Scientist: The target is an SCP2 domain-containing protein from Actinomycetota: MVKKIKYLSDEWIEKLNSVAQSHKGLSEATNDIELVIEYRVIGETIIAWQIKINKGDIDISFRGDSEPDVWFETNLSTAVSLFEGKINPLTAIIEGTMDIGGDPRKLLEKSIVFEQLDNLFETIRPVTGINVR

The starting binder is a nanobody, numbered sequentially along its chain: QVQLVESGGGLVRTGGSLRLSCAASGSTSGFFLFKWYRQAPGLQREWIATILTPRLIAYASSVEGRFTGSRENEETVYLYLNNLEPEDTAVYYCEVYDSRERRRYWGQGTQVTVSS

Computed backbone of the complex, before any changes:
């Protein structure tokens, strides 16, 4: 029986980190990049988590003391839609359903990094449970 | 503090073209996200374009194919208005979002009038 991992749980972050550390496409796409990307999901509380890139080495965790270079902020519904691939992240920024901050030039002009991040999320999607009902 | 100057409006005949510009200035190291809006008399302000980067530009369906945005540099964007119709008559506004300050600024607008 395949058990799904709850989206944004400790187990989900640990699983995403494990998959990211063996993801060759993302490692290759980021081999000359040092970047901290932060995702913020706003609800009754704030869930903030980060992708830390150090020249191809990827570390994914909930926010600690690291200051992000670029951050994205959504509500939970938008975060779920983005994760499920139902809406495009660039469209969400343009339409204002996702806020962006910091220095987004460090990421927005790197299309291959976006592509590999999307591939990473596709890899974990089948084992991710969105159900909070 | 960011200051915006829109320019390039004027009177043009149906089928004509104009180039609008929006220049942002201020002592900030932020990234500027530019949007174009327009407002005809008696109507609500209508979003027409968003310019993130030179390659990432989105348009409202009402102007897609006729209007083209471009980004000159970090502080300046253009909006090329082609095949203008009387219905395009409006004050055109630029909005800039400073991503480091997380603040929005508006220009005073530039009038576009399309005569038949």

All structures and binding outcomes here are computed predictions, not measurements.

Suppose F31M+R102K were introduced into the binder. What would happen to its binding?

Colleague: It is predicted to weaken greatly. Binder Phe31 rests against target Pro104 and Arg105, while binder Arg102 lies on target Trp71 and forms salt bridges with Glu73 and Asp99. The variant has no reliable placement, so losing the flat ring and guanidinium group is only a possible cause.

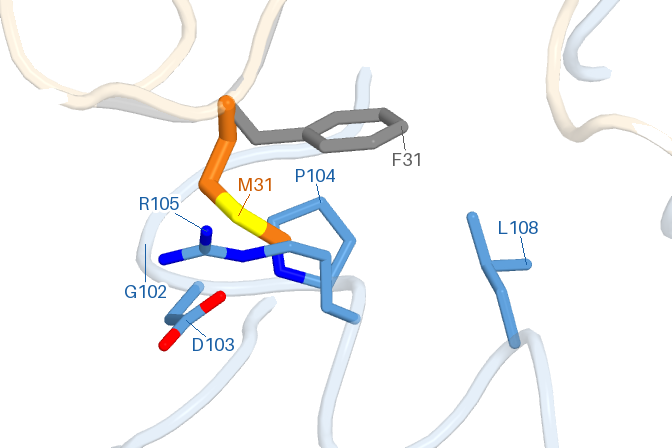
F31M overlaid on the earlier pose near target Pro104 and Arg105, with the old side chain gray, the new orange and target residues blue. These views use one predicted model apiece and draw its polar contacts as dashes; some don't hold up in repeat predictions, and the text doesn't count them.

Scientist: Tell me what L33S+R55D does to affinity.

Colleague: It sharply lowers predicted affinity. Binder Leu33 only grazes target Ile93, and binder Arg55 has no consistent partner, so the contacts don't explain why the variant cannot be docked convincingly.

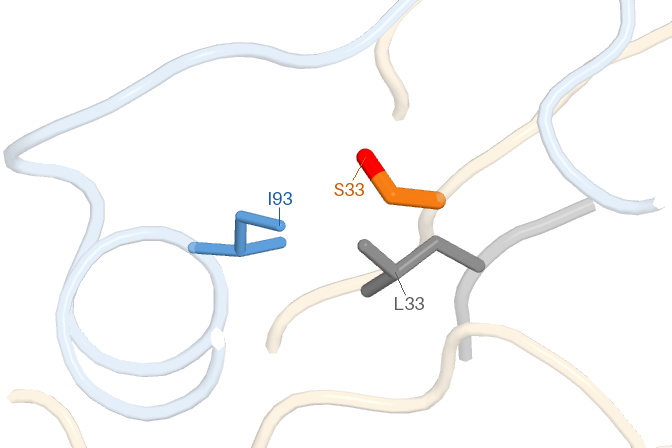
L33S beside target Ile93.

Scientist: What is the expected effect of L52E+S99H+R102L?

Colleague: Binding is expected to diminish greatly, with no dependable pose. Binder Leu52 sits against target Ile93 and Ile94, a greasy spot that probably suits glutamate poorly. Histidine may crowd target Gly101 and Gly102, where binder Ser99 fits, and leucine cannot keep binder Arg102's salt bridges.

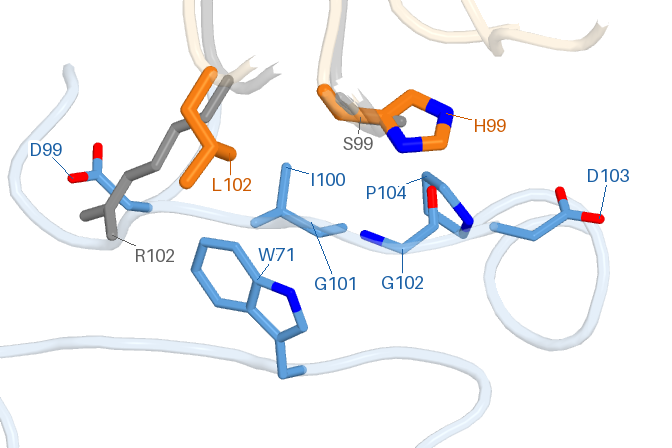
S99H+R102L overlaid on the earlier pose near target Trp71, Asp99 and Gly102.

Scientist: How is binding affected by S29R+F31N?

Colleague: Very negatively, by prediction, so the starting design remains the running best. Binder Ser29 has no stable contact, but asparagine removes the binder's ring from target Pro104 and Arg105. That may matter, though the new pose is too uncertain to tell.

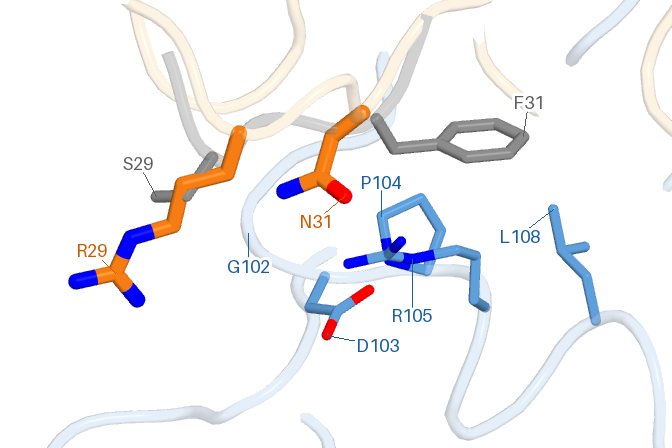
S29R+F31N overlaid on the earlier pose near target Pro104 and Arg105.

Scientist: Is A58G+S99T expected to increase affinity?

Colleague: Yes, an increase is expected, and this becomes the running best. Like serine, binder Thr99 hydrogen-bonds to the backbone of target Gly102 and nestles against Gly101 and Pro104. Binder Gly58 gives up most contact with target Ile94, while binder Thr50 gains a hydrogen bond to that residue's backbone. Removing the methyl may allow a closer fit, but neither mutation is isolated.

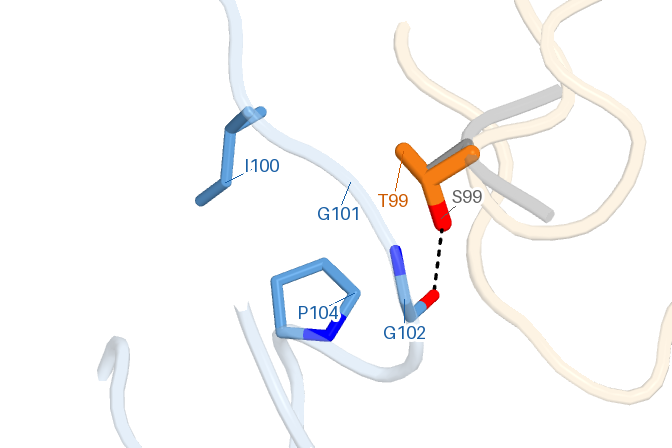
S99T beside target Gly101, Gly102 and Pro104.

Scientist: Assess whether adding G30S+L56I damages binding.

Colleague: It doesn't; predicted binding improves, and both mutations carry forward. Binder Leu56 touches target Leu90, whereas Ile56 reaches both Leu90 and Ile94. Binder Ser30 loses glycine's backbone hydrogen bond to target Arg105. Isoleucine branches closer to the backbone and may fit this hydrophobic patch well enough to compensate.

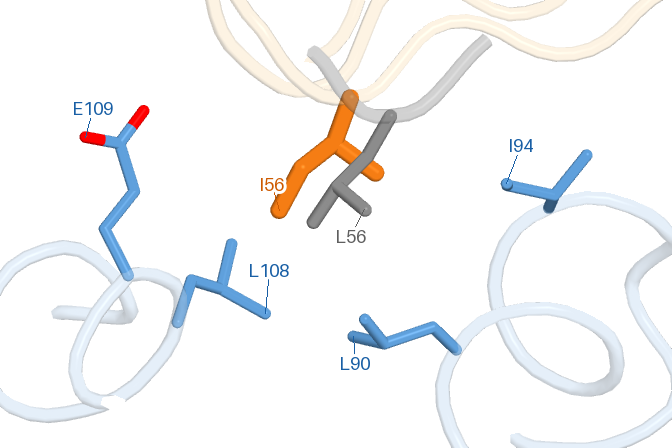
L56I beside target Leu90, Ile94 and Leu108.

Scientist: Suppose Y97W+R100E+R102E were introduced. What would happen?

Colleague: Little change is predicted, and the running best stays. Binder Trp97 keeps tyrosine's hydrogen bond to the backbone of target Ile100 and adds contact with Trp71. Binder Glu100, replacing a loosely engaged arginine, pairs with target Arg105 but sits near negatively charged Asp103. Binder Glu102 still touches target Trp71, losing both the salt bridges and the like-charge encounter with target Arg40. Gains and losses plausibly cancel.

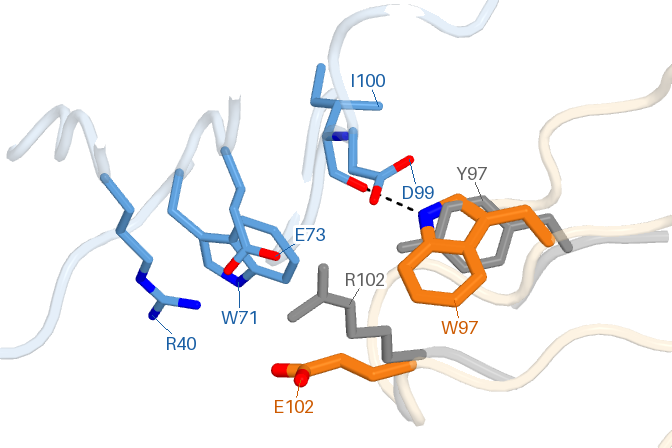
Y97W+R102E beside target Arg40, Trp71, Glu73, Asp99 and Ile100.

Scientist: Tell me what L33S+Y97L+R100K does to affinity.

Colleague: It lowers computed affinity considerably. Binder Leu97 cannot make tyrosine's hydrogen bond and merely brushes target Ile100, with which binder Ser33 loses touch. Binder Lys100 stays marginal, like the arginine. Poorer engagement of target Ile100 is a likely cost.

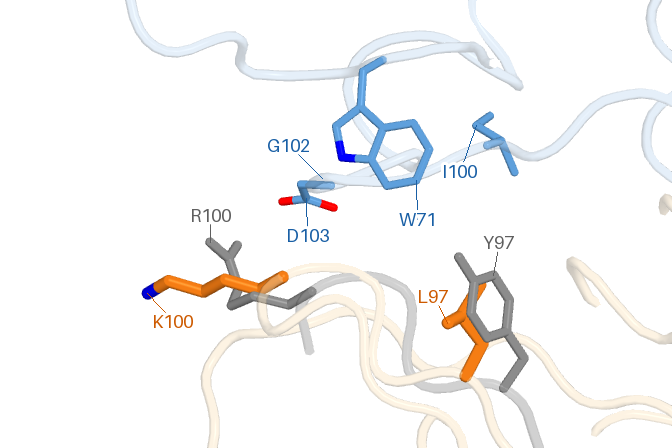
Y97L+R100K beside target Ile100, Gly102 and Asp103.

Scientist: What is the expected effect of G58A+R104I?

Colleague: Much weaker binding is expected. Binder Ala58 regains packing against target Ile94, but binder Thr50's hydrogen bond there disappears, consistent with the methyl getting in the way. Replacing binder Arg104 also removes a salt bridge to target Asp99, and binder Leu52 and Thr99 lose their packing against target Leu108 and Pro104, respectively. Either mutation could be responsible.

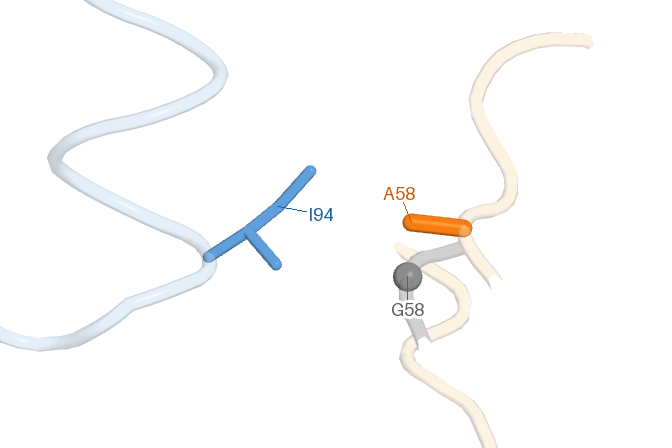
G58A beside target Ile94.

Scientist: How is binding affected by I56L+Y97F+T99G?

Colleague: Negatively, with a large predicted drop. Binder Leu56 leaves target Leu90 and Ile94, only skimming Leu108. Binder Phe97 meets target Trp71 but lacks the hydroxyl to bond with Ile100, and binder Gly99 loses the hydrogen bonds to target Gly102. Several anchors seem to loosen together.

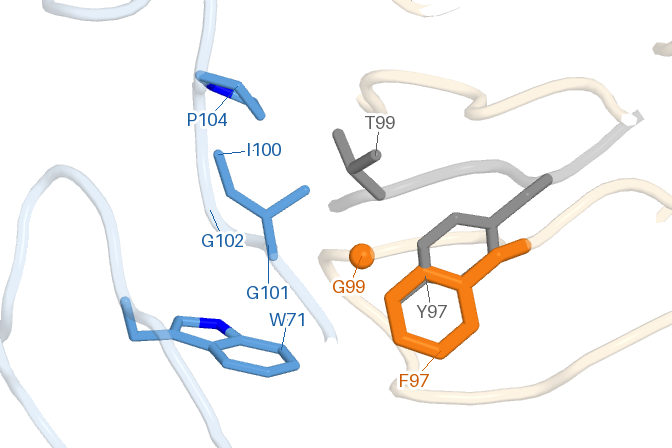
Y97F+T99G beside target Trp71, Ile100 and Gly102.

Scientist: Is F31Y+L33M+L52I expected to increase affinity?

Colleague: Yes, an increase is expected, making this the running best. Binder Tyr31 keeps a ring against target Pro104 and Arg105. Binder Met33, longer and more flexible than leucine, turns a glancing contact with target Ile100 into packing. Binder Ile52 covers target Ile93 and Ile94 instead of Ile93 and Leu108, while binder Ile56 picks up Leu108. Fuller hydrophobic coverage may explain this step, though no single mutation can be credited.

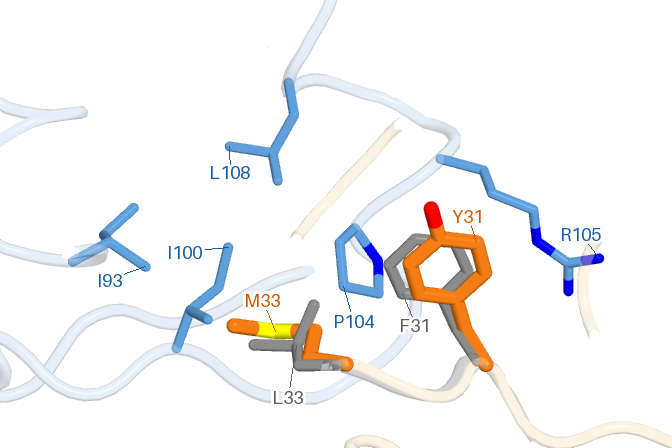
F31Y+L33M beside target Ile100, Pro104 and Arg105.

Scientist: Assess whether T50R+I56L+Y97F damages binding.

Colleague: It does; modelled binding suffers badly, and no trustworthy pose emerges. Binder Thr50 fits against target Ile94 and bonds to its backbone, where a long, charged arginine is probably hard to accommodate. The binder also loses Tyr97's hydroxyl and alters the side chain facing target Leu90 and Leu108.

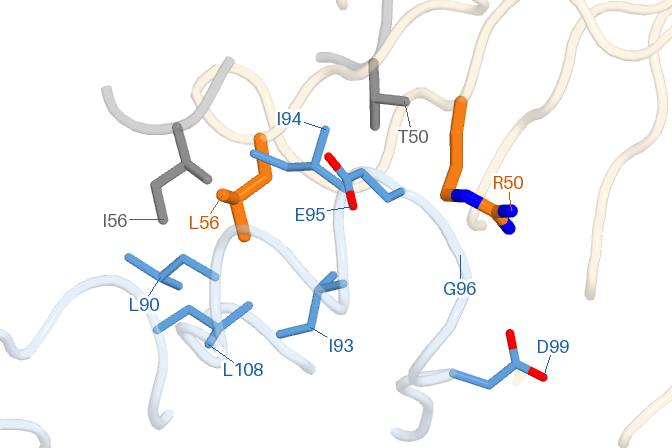
T50R+I56L beside target Leu90, Ile94 and Leu108.

Scientist: Suppose I52R+P54R+R104L were introduced. What would happen?

Colleague: Binding is predicted to weaken, and the pose changes. Binder Arg52 leaves target Ile93 and Ile94 for Ile42 and a salt bridge with Glu73. Binder positions 54 and 104 lose faint contacts with target Glu109 and Asp99, respectively. The new charge pair apparently doesn't repay the lost hydrophobic fit.

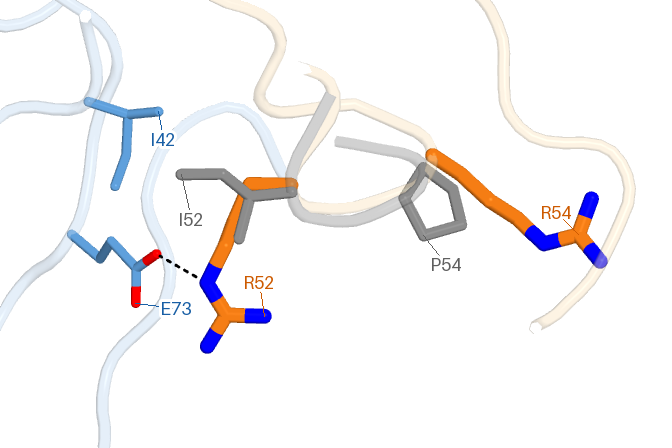
I52R+P54R near target Ile42 and Glu73, with the old binder overlaid on the new pose.

Scientist: Tell me what Y31F+I56L does to affinity.

Colleague: It lowers predicted affinity steeply. Binder Phe31 trades packing against target Pro104 and Arg105 for a backbone hydrogen bond to Arg105, as binder Phe32 takes up target Pro104 and Leu108. Binder Leu56 keeps target Leu90 but swaps Leu108 for Ile94, and binder Ile52 loses target Ile93. Both mutations restore starting residues, which suggests their fit depends on their neighbours.

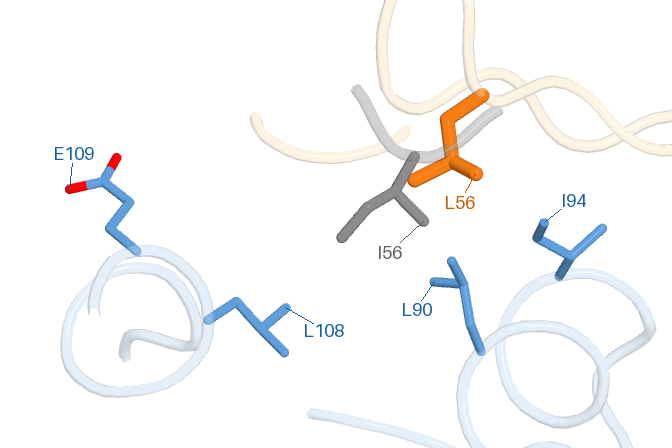
I56L beside target Leu90, Ile94 and Leu108.

Scientist: What is the expected effect of I52F+T99H?

Colleague: Binding is expected to diminish greatly, without a credible placement. Binder Ile52 fits against target Ile93 and Ile94, and binder Thr99 against the target backbone at Gly101 and Gly102. A ring may be too bulky at either site.

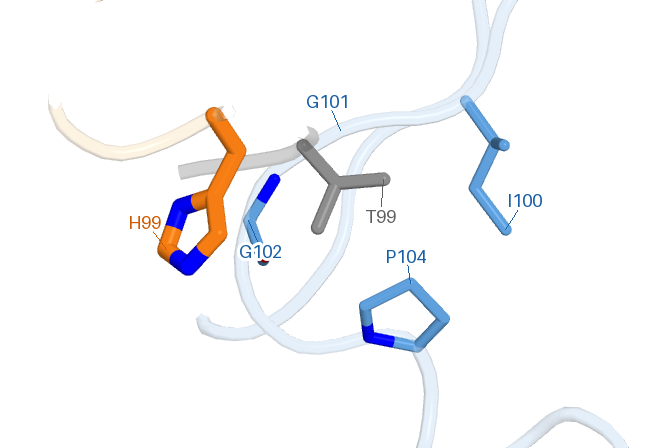
T99H overlaid on the earlier pose near target Gly101, Gly102 and Pro104.

Scientist: Which design is best overall?

Colleague: The one carrying G30S+F31Y+L33M+L52I+L56I+A58G+S99T, with a confidently modelled interface and far better predicted binding than the start: QVQLVESGGGLVRTGGSLRLSCAASGSTSSYFMFKWYRQAPGLQREWIATIITPRIIGYASSVEGRFTGSRENEETVYLYLNNLEPEDTAVYYCEVYDTRERRRYWGQGTQVTVSS

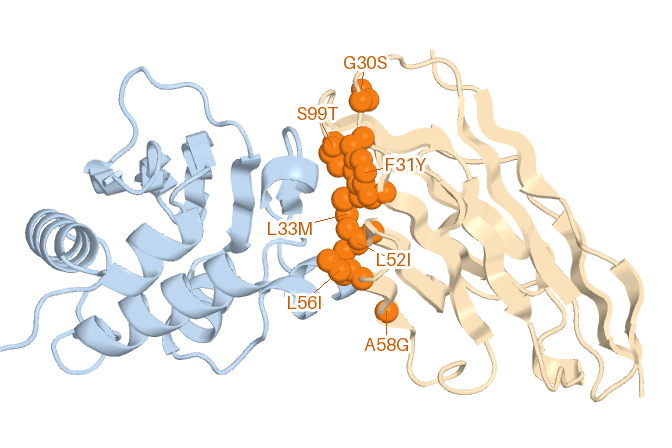
The final complex, with the target pale blue, the binder pale orange and side chains differing from the start as orange spheres.

Scientist: What does this target want from a binder?

Colleague: Because mutations come in groups, each preference is an inference. The predictions favor hydrophobic coverage of target Leu90, Ile93, Ile94, Ile100 and Leu108 by binder Met33, Trp47, Ile52 and Ile56, plus binder Tyr31's ring against target Pro104 and Arg105.

They also favor hydrogen bonds to the target backbone from binder Thr50, Tyr97 and a compact Thr99, with Gly58 perhaps making room. Tryptophan can supply the bond at 97. Binder Glu74, Arg100 and Arg102 add salt bridges, although the arginines appear replaceable when other contacts compensate.

On the binder, the predictions argue against charge or bulk at 50 and 52, histidine or glycine at 99, serine at 33, returning to leucine at 56, and losing the ring at 31 or the hydrogen-bond donor at 97.